# Editing a nanobody against a Parafrankia excisionase-family DNA-binding protein

Target sequence: MPALASSAVASTSGGHTEPLLTLDEVCSELRITRSTFYDWRLKGLAPKCITLPSRKVRVERSELEAWKAALRDAE

Starting nanobody (VHH) sequence: QVQLQESGGGLVQPGGSLRLSCAASGTNVRRSLMGWYRQAPGKERELVASIFFNGYTTYAESVEGRFTISRDNVKNTLYLQMNSLKPEDTAMYYCRDIIRESWGQGTQVTVSS

Predicted starting complex, target first:
């Protein structure tokens, strides 16, 4: 089984602005808590995040979808 | 089509134990991000435990040390071992394939003297 890839999709991003999801939006979509998300992040298992200058955490929609796709992959 | 069927719920006294099972089809529990959720009366459905493909597990603070999520990859079945049960664990328990957003029907756990 290949390890969960953390960066493969980012190398192919186009020139268009991507939607940025708040942590609350991601957690609501996955039906999890922020605490769970941070636990996953500490283990390198969460979607790739962006930390803004205000220290708020965001997730690109494309990164969330790539993360989901990787977790659907039977390999 | 993902199908999830929970079983093993019931009435148990405080301090008792139950083992919930979730038989899966249409998904491979070994290669999926699987979770157990619960919904107590008057509360929102909450994640109780999860397990990643690599075996990493997470638990809600309220159940850590008492509950254990596991899986049997041959039977394609997810488990939740619940020990030292308390009245506040009373809830409908649901199995979920988190990424495919599929839910089971739920199994009731009632902890009462």

The site comprised helical target residues E29, L30, T36, D39, W40, K43, W67, K68, L71 and R72, and loop residues R31, I32, L45, A74 and E75. The nanobody's CDR1 and CDR2 lay against W40 and its neighbours, CDR3 reached W67 through R72, and the framework met the stretch from L30 to T36.

All structures and effects on binding were computed, not measured. Numbering is sequential along each chain, without an antibody scheme. Below, residues belong to the nanobody unless marked as the target's. The starting design served as the first lead.

## Trial 1: R31Y, Y56F, T58L

R31Y, Y56F and T58L were predicted to be strongly deleterious. R31 had rested on target A74 and Y56 on target K43 and L45, while T58 grazed target T36, D39 and W40. The variant could not be placed reliably, leaving the cause unresolved.

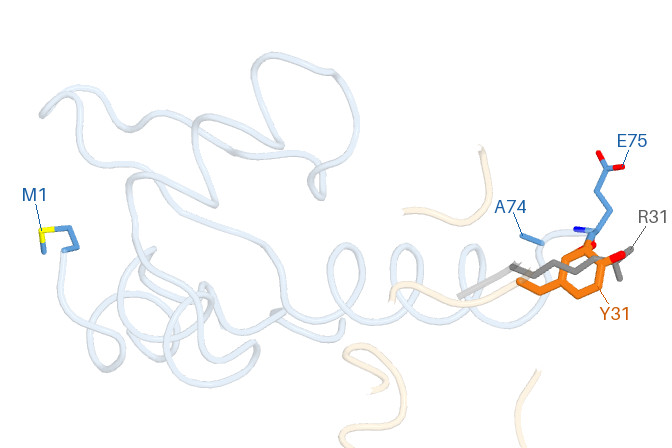
R31Y near target M1, A74 and E75, with the old side chain gray, the new one orange and target residues blue. Dashes in these pictures mark polar contacts in a single prediction; the description keeps to bonds found in a majority of the models.

## Trial 2: R30I, F52Y, I98Y

R30I, F52Y and I98Y scored far below the current lead. Positions 30 and 98 had made little contact, but F52 lay among target W40, L45, W67 and L71. A hydroxyl may suit that nonpolar patch poorly, although the new binding mode was uncertain.

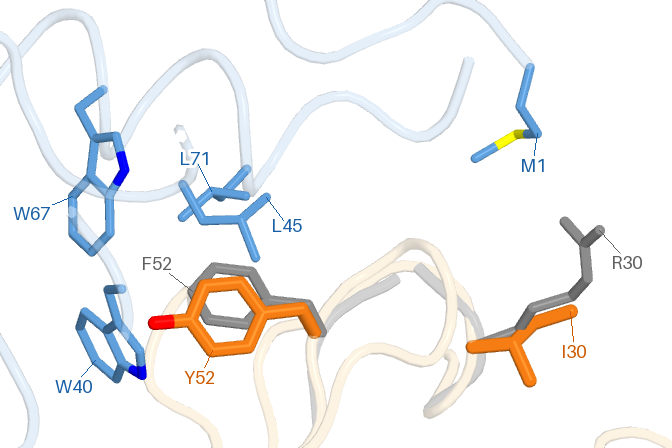
F52Y and R30I overlaid on the earlier pose, with target M1, W40, L45, W67 and L71.

## Trial 3: N54G, Y56T, R100K

The predicted effect of N54G, Y56T and R100K was negative. G54 gave up a marginal contact with target L45, and T56 kept that leucine but lost target K43. K100 lacked the arginine's packing and hydrogen bond to the target R72 backbone, suggesting that positive charge alone was insufficient. L47 also left target T36.

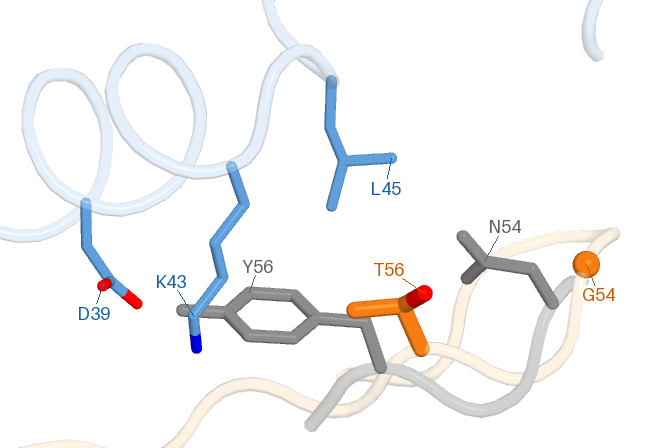
Y56T and N54G beside target D39, K43 and L45.

## Trial 4: R30A, L33W, F52K

R30A, L33W and F52K were predicted to be highly deleterious, and yielded no dependable complex. L33 and F52 had both contacted target W40 and W67. Added bulk and charge plausibly disrupted this hydrophobic cluster.

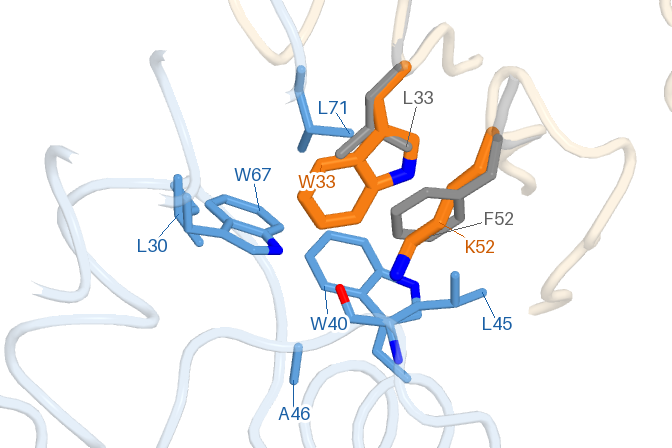
F52K and L33W superposed on the earlier pose, with target L30, W40, L45, A46, W67 and L71.

## Trial 5: R31W, Y56W

R31W with Y56W scored far below the current lead. Tryptophans replaced the side chains that had met target A74, K43 and L45. Either may have been too large, but the geometry was too uncertain to tell.

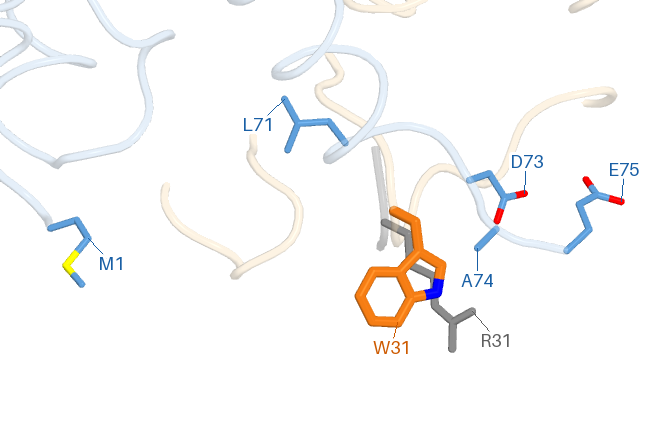
R31W near target M1, L71, D73, A74 and E75.

## Trial 6: S50Y, F52W

S50Y and F52W had a strongly negative predicted effect. Both enlarged side chains facing target W40, which S50 had brushed and F52 had packed against. Crowding was a possible cause, though no trustworthy structure emerged.

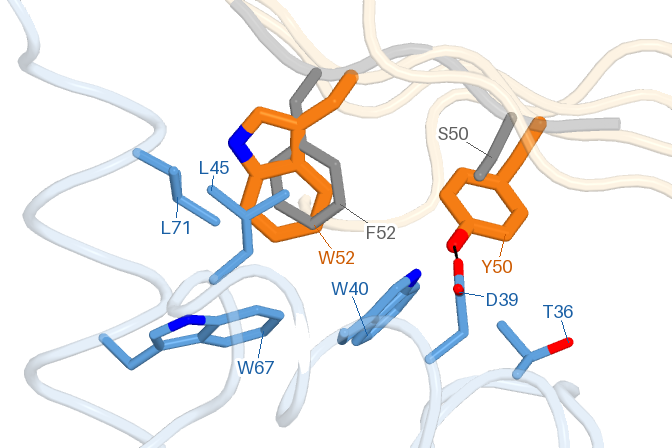
F52W and S50Y with target T36, D39, W40, L45, W67 and L71.

## Trial 7: L33I, T58S

L33I and T58S were predicted to be strongly deleterious, leaving the nanobody's placement unclear. T58 had made only glancing contacts, whereas L33 had packed against target W40 and W67. Those rings may favor leucine's shape over a β-branched isomer.

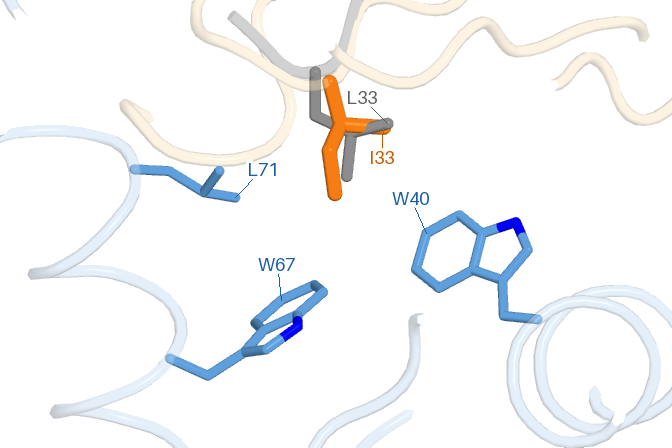
L33I beside target W40, W67 and L71.

## Trial 8: R31Y, T58L, I99L

R31Y, T58L and I99L scored far below the current lead. I99 had nestled among target W67, K68, L71 and R72. No reliable arrangement was found, and because the other two edits also appeared in trial 1, the loss could not be assigned to I99L.

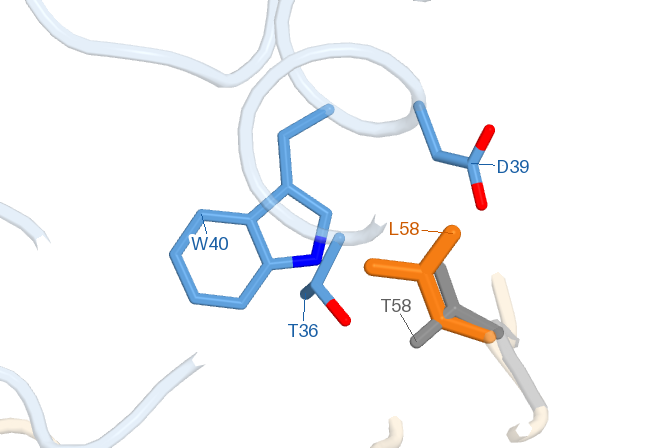
T58L laid onto the earlier pose, with target T36, D39 and W40.

## Trial 9: F53L, Y56A

F53L and Y56A were predicted to be beneficial, and both were carried forward. L53 kept target L71 but released target L4, and A56 kept target L45 but released target K43. L47 lost target T36. These losses did not explain the gain, although less bulk may have let CDR2 settle better.

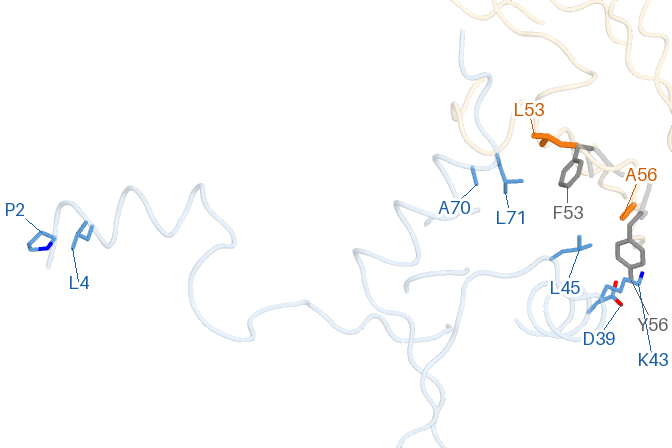
Y56A and F53L with target P2, L4, D39, K43, L45, A70 and L71.

## Trial 10: S32R, L53I, T58S

S32R, L53I and T58S scored below the current lead. R32 only skimmed target L71 and R72, and I53 shifted from target L71 to A74. In the current lead, T58 packed against and hydrogen-bonded to target W40; S58 bonded to target D39 instead, while S50 gained a bond to the tryptophan. Lost nonpolar packing may have outweighed the new bonds.

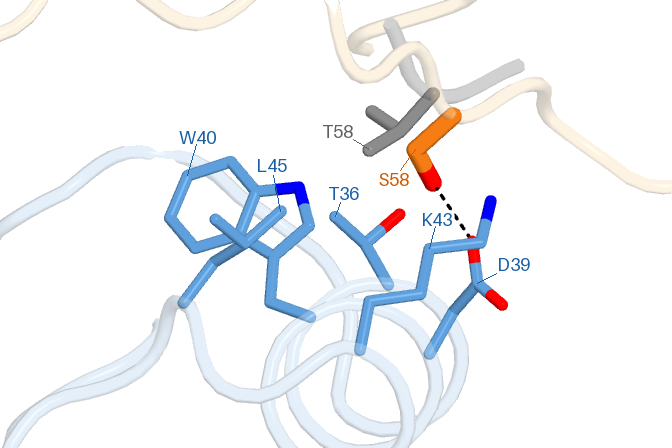
T58S among target T36, D39, W40, K43 and L45.

## Trial 11: L33I, L53F, I99L

The predicted effect of L33I, L53F and I99L was strongly negative. All three reshaped hydrophobic side chains that had contacted target W40, W67 or L71. Shape may therefore matter as well as hydrophobicity, although the new contacts were indeterminate.

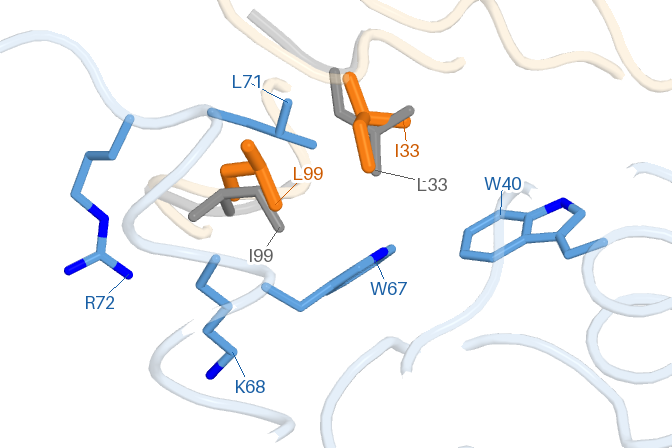
I99L and L33I with target W40, W67, K68, L71 and R72.

## Trial 12: F52Y, R96E

F52Y and R96E were predicted to be highly deleterious, with no credible docking. R96 had sat near the like-charged target R31, so glutamate might seem complementary. However, it could not donate the arginine's hydrogen bond to the target L30 backbone. F52Y, facing target W40, L45 and L71, could equally have been responsible.

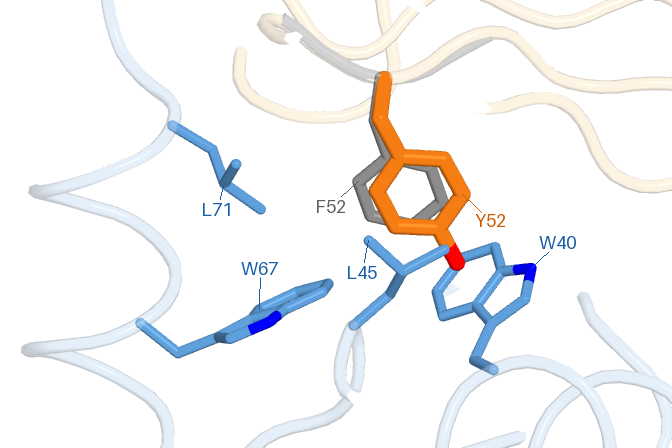
F52Y overlaid on the earlier pose, with target W40, L45, W67 and L71.

## Trial 13: F52H, T58D

F52H and T58D scored far below the current lead. H52 hydrogen-bonded to the target L45 backbone but lost target W40 and L71. D58 traded target W40 for a bond to target T36 and approached the like-charged target D39. L47 regained target T36, but Y37 lost its bond to target L30, and A56 left target L45. Reduced hydrophobic packing and charge repulsion probably both contributed.

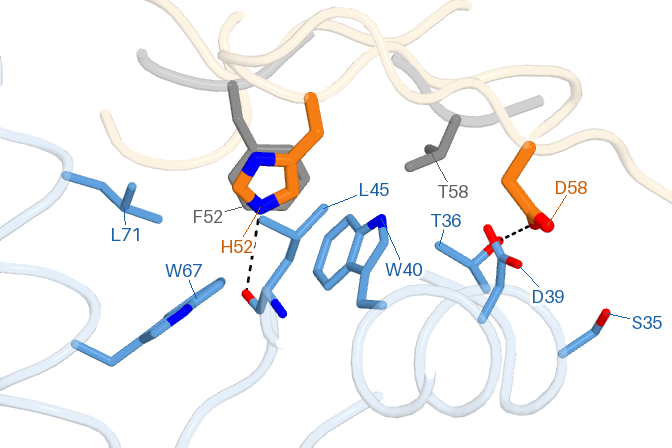
T58D and F52H with target S35, T36, D39, W40, L45, W67 and L71.

## Trial 14: L53Y, T57V, E101D

L53Y, T57V and E101D had a positive predicted effect and were carried forward. Y53 still packed against target L71, V57 preserved a backbone hydrogen bond to target K43, and D101 dropped faint contacts with target E29 and K68. L47 gained packing on target T36 and T58 on target D39, while A56 drew away from target L45. A subtle reseating may explain the gain, but no edit was isolated.

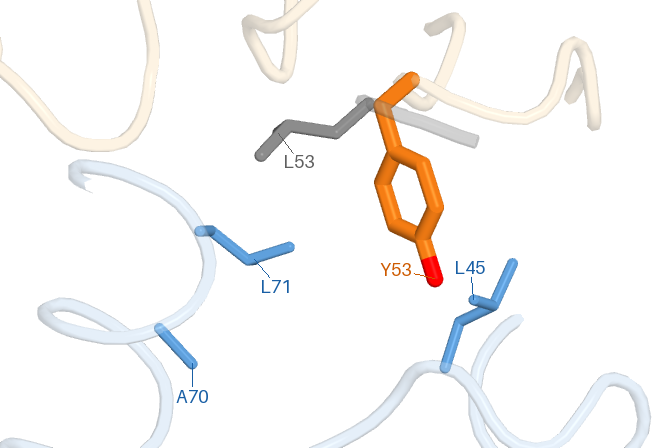
L53Y beside target L45, A70 and L71.

## Trial 15: R31K, T58L, I99P

R31K, T58L and I99P were predicted to be strongly deleterious, and the complex was poorly defined. In the current lead, R31 formed a salt bridge with target E75 and T58 hydrogen-bonded to target D39. Leucine could not make the latter bond, and proline may have distorted CDR3 where I99 met the target helix.

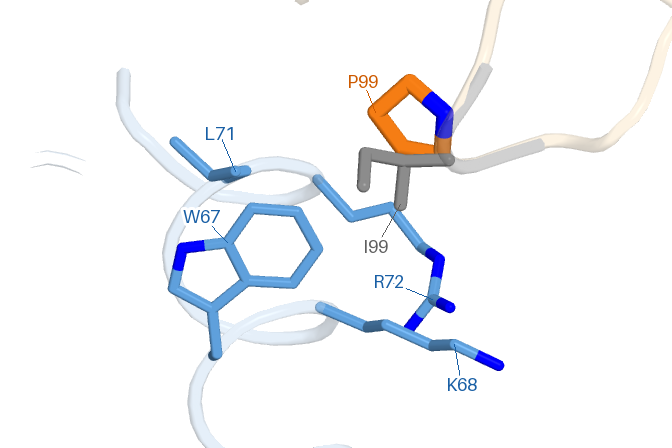
I99P superposed on the earlier pose, with target W67, K68, L71 and R72.

## Trial 16: S50F, R100G

S50F and R100G scored far below the current lead. They put a ring in place of the serine beside target W40 and removed the side chain that engaged target R72. Either might explain the loss; no convincing binding mode was obtained.

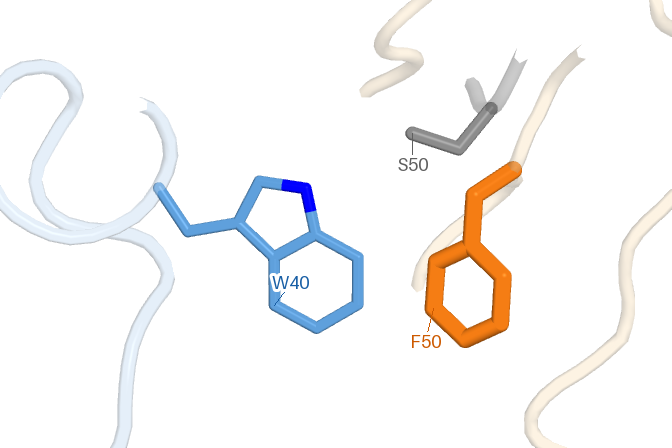
S50F next to target W40.

## Trial 17: Y53F, N54Y, A56Y

The predicted effect of Y53F, N54Y and A56Y was strongly negative. F53 added target A74 to its L71 contact, Y54 packed against target L45, and Y56 reached target K43 and L45. However, V57 and R100 lost their hydrogen bonds to target K43 and R72, and T58 lost packing on target D39. The added rings may have displaced these anchors.

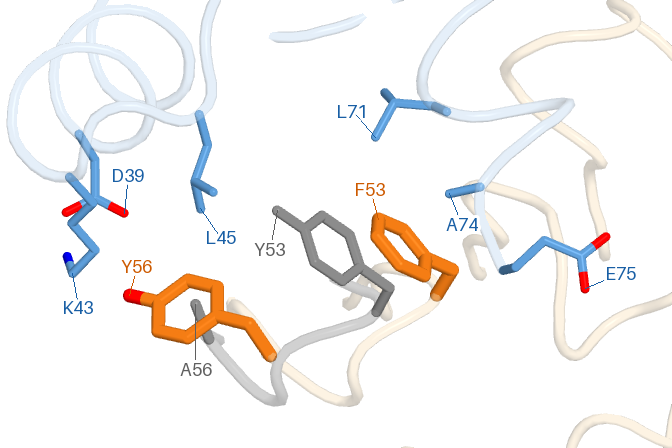
Y53F and A56Y with target D39, K43, L45, L71, A74 and E75.

## Trial 18: V57W, I99F

V57W and I99F were predicted to be highly deleterious. W57 lost the backbone bond to target K43, and F99 kept target W67, K68 and L71 but not R72. Y37 lost its bond to target R31, L47 left target T36, and F52 left target L71, suggesting that extra bulk shifted the whole interface.

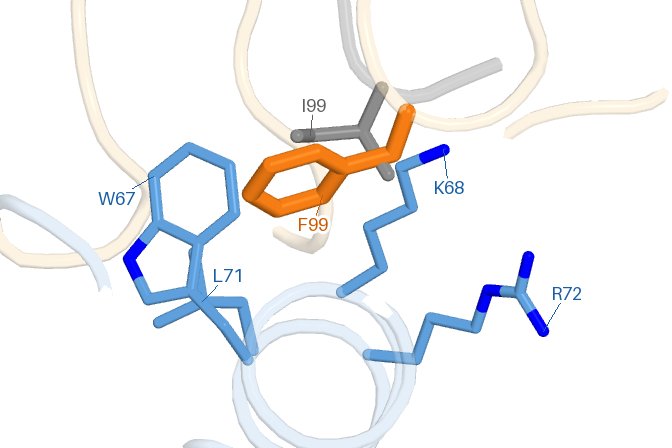
I99F against target W67, K68, L71 and R72.

## The final design

The best design came from trial 14 and carried F53Y, Y56A, T57V and E101D relative to the start. It scored far above the starting design, with a confidently modelled interface.

Final sequence: QVQLQESGGGLVQPGGSLRLSCAASGTNVRRSLMGWYRQAPGKERELVASIFYNGAVTYAESVEGRFTISRDNVKNTLYLQMNSLKPEDTAMYYCRDIIRDSWGQGTQVTVSS

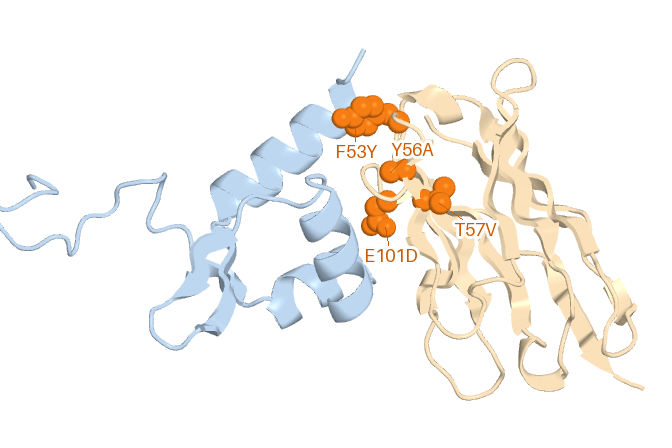
The final complex, with the target pale blue, the nanobody pale orange and side chains differing from the start as orange spheres.

## What the target wants from a binder

Because edits were always combined, preferences at single positions remain inferences. The predictions favored a closely fitted hydrophobic core: L33 against target W40 and W67, F52 against target W40, L45 and L71, and I99 against target W67, K68, L71 and R72. Leucine or tyrosine at 53 covered target L71, accompanied by alanine at 56.

Around this core, they favored arginines at 31, 96 and 100, pairing with target E75 and the backbones of target L30 and R72, respectively. The V57 backbone bonded to target K43, and the T58 hydroxyl suited target D39. The unedited framework supplied Y37 and W103 at target R31, and L47 at target I32 and T36.

The predictions disfavored variants with aromatic residues introduced at 31, 50, 56, 57 or 99, an acid at 58 beside target D39, or any tested replacement of L33, F52 or I99, however conservative.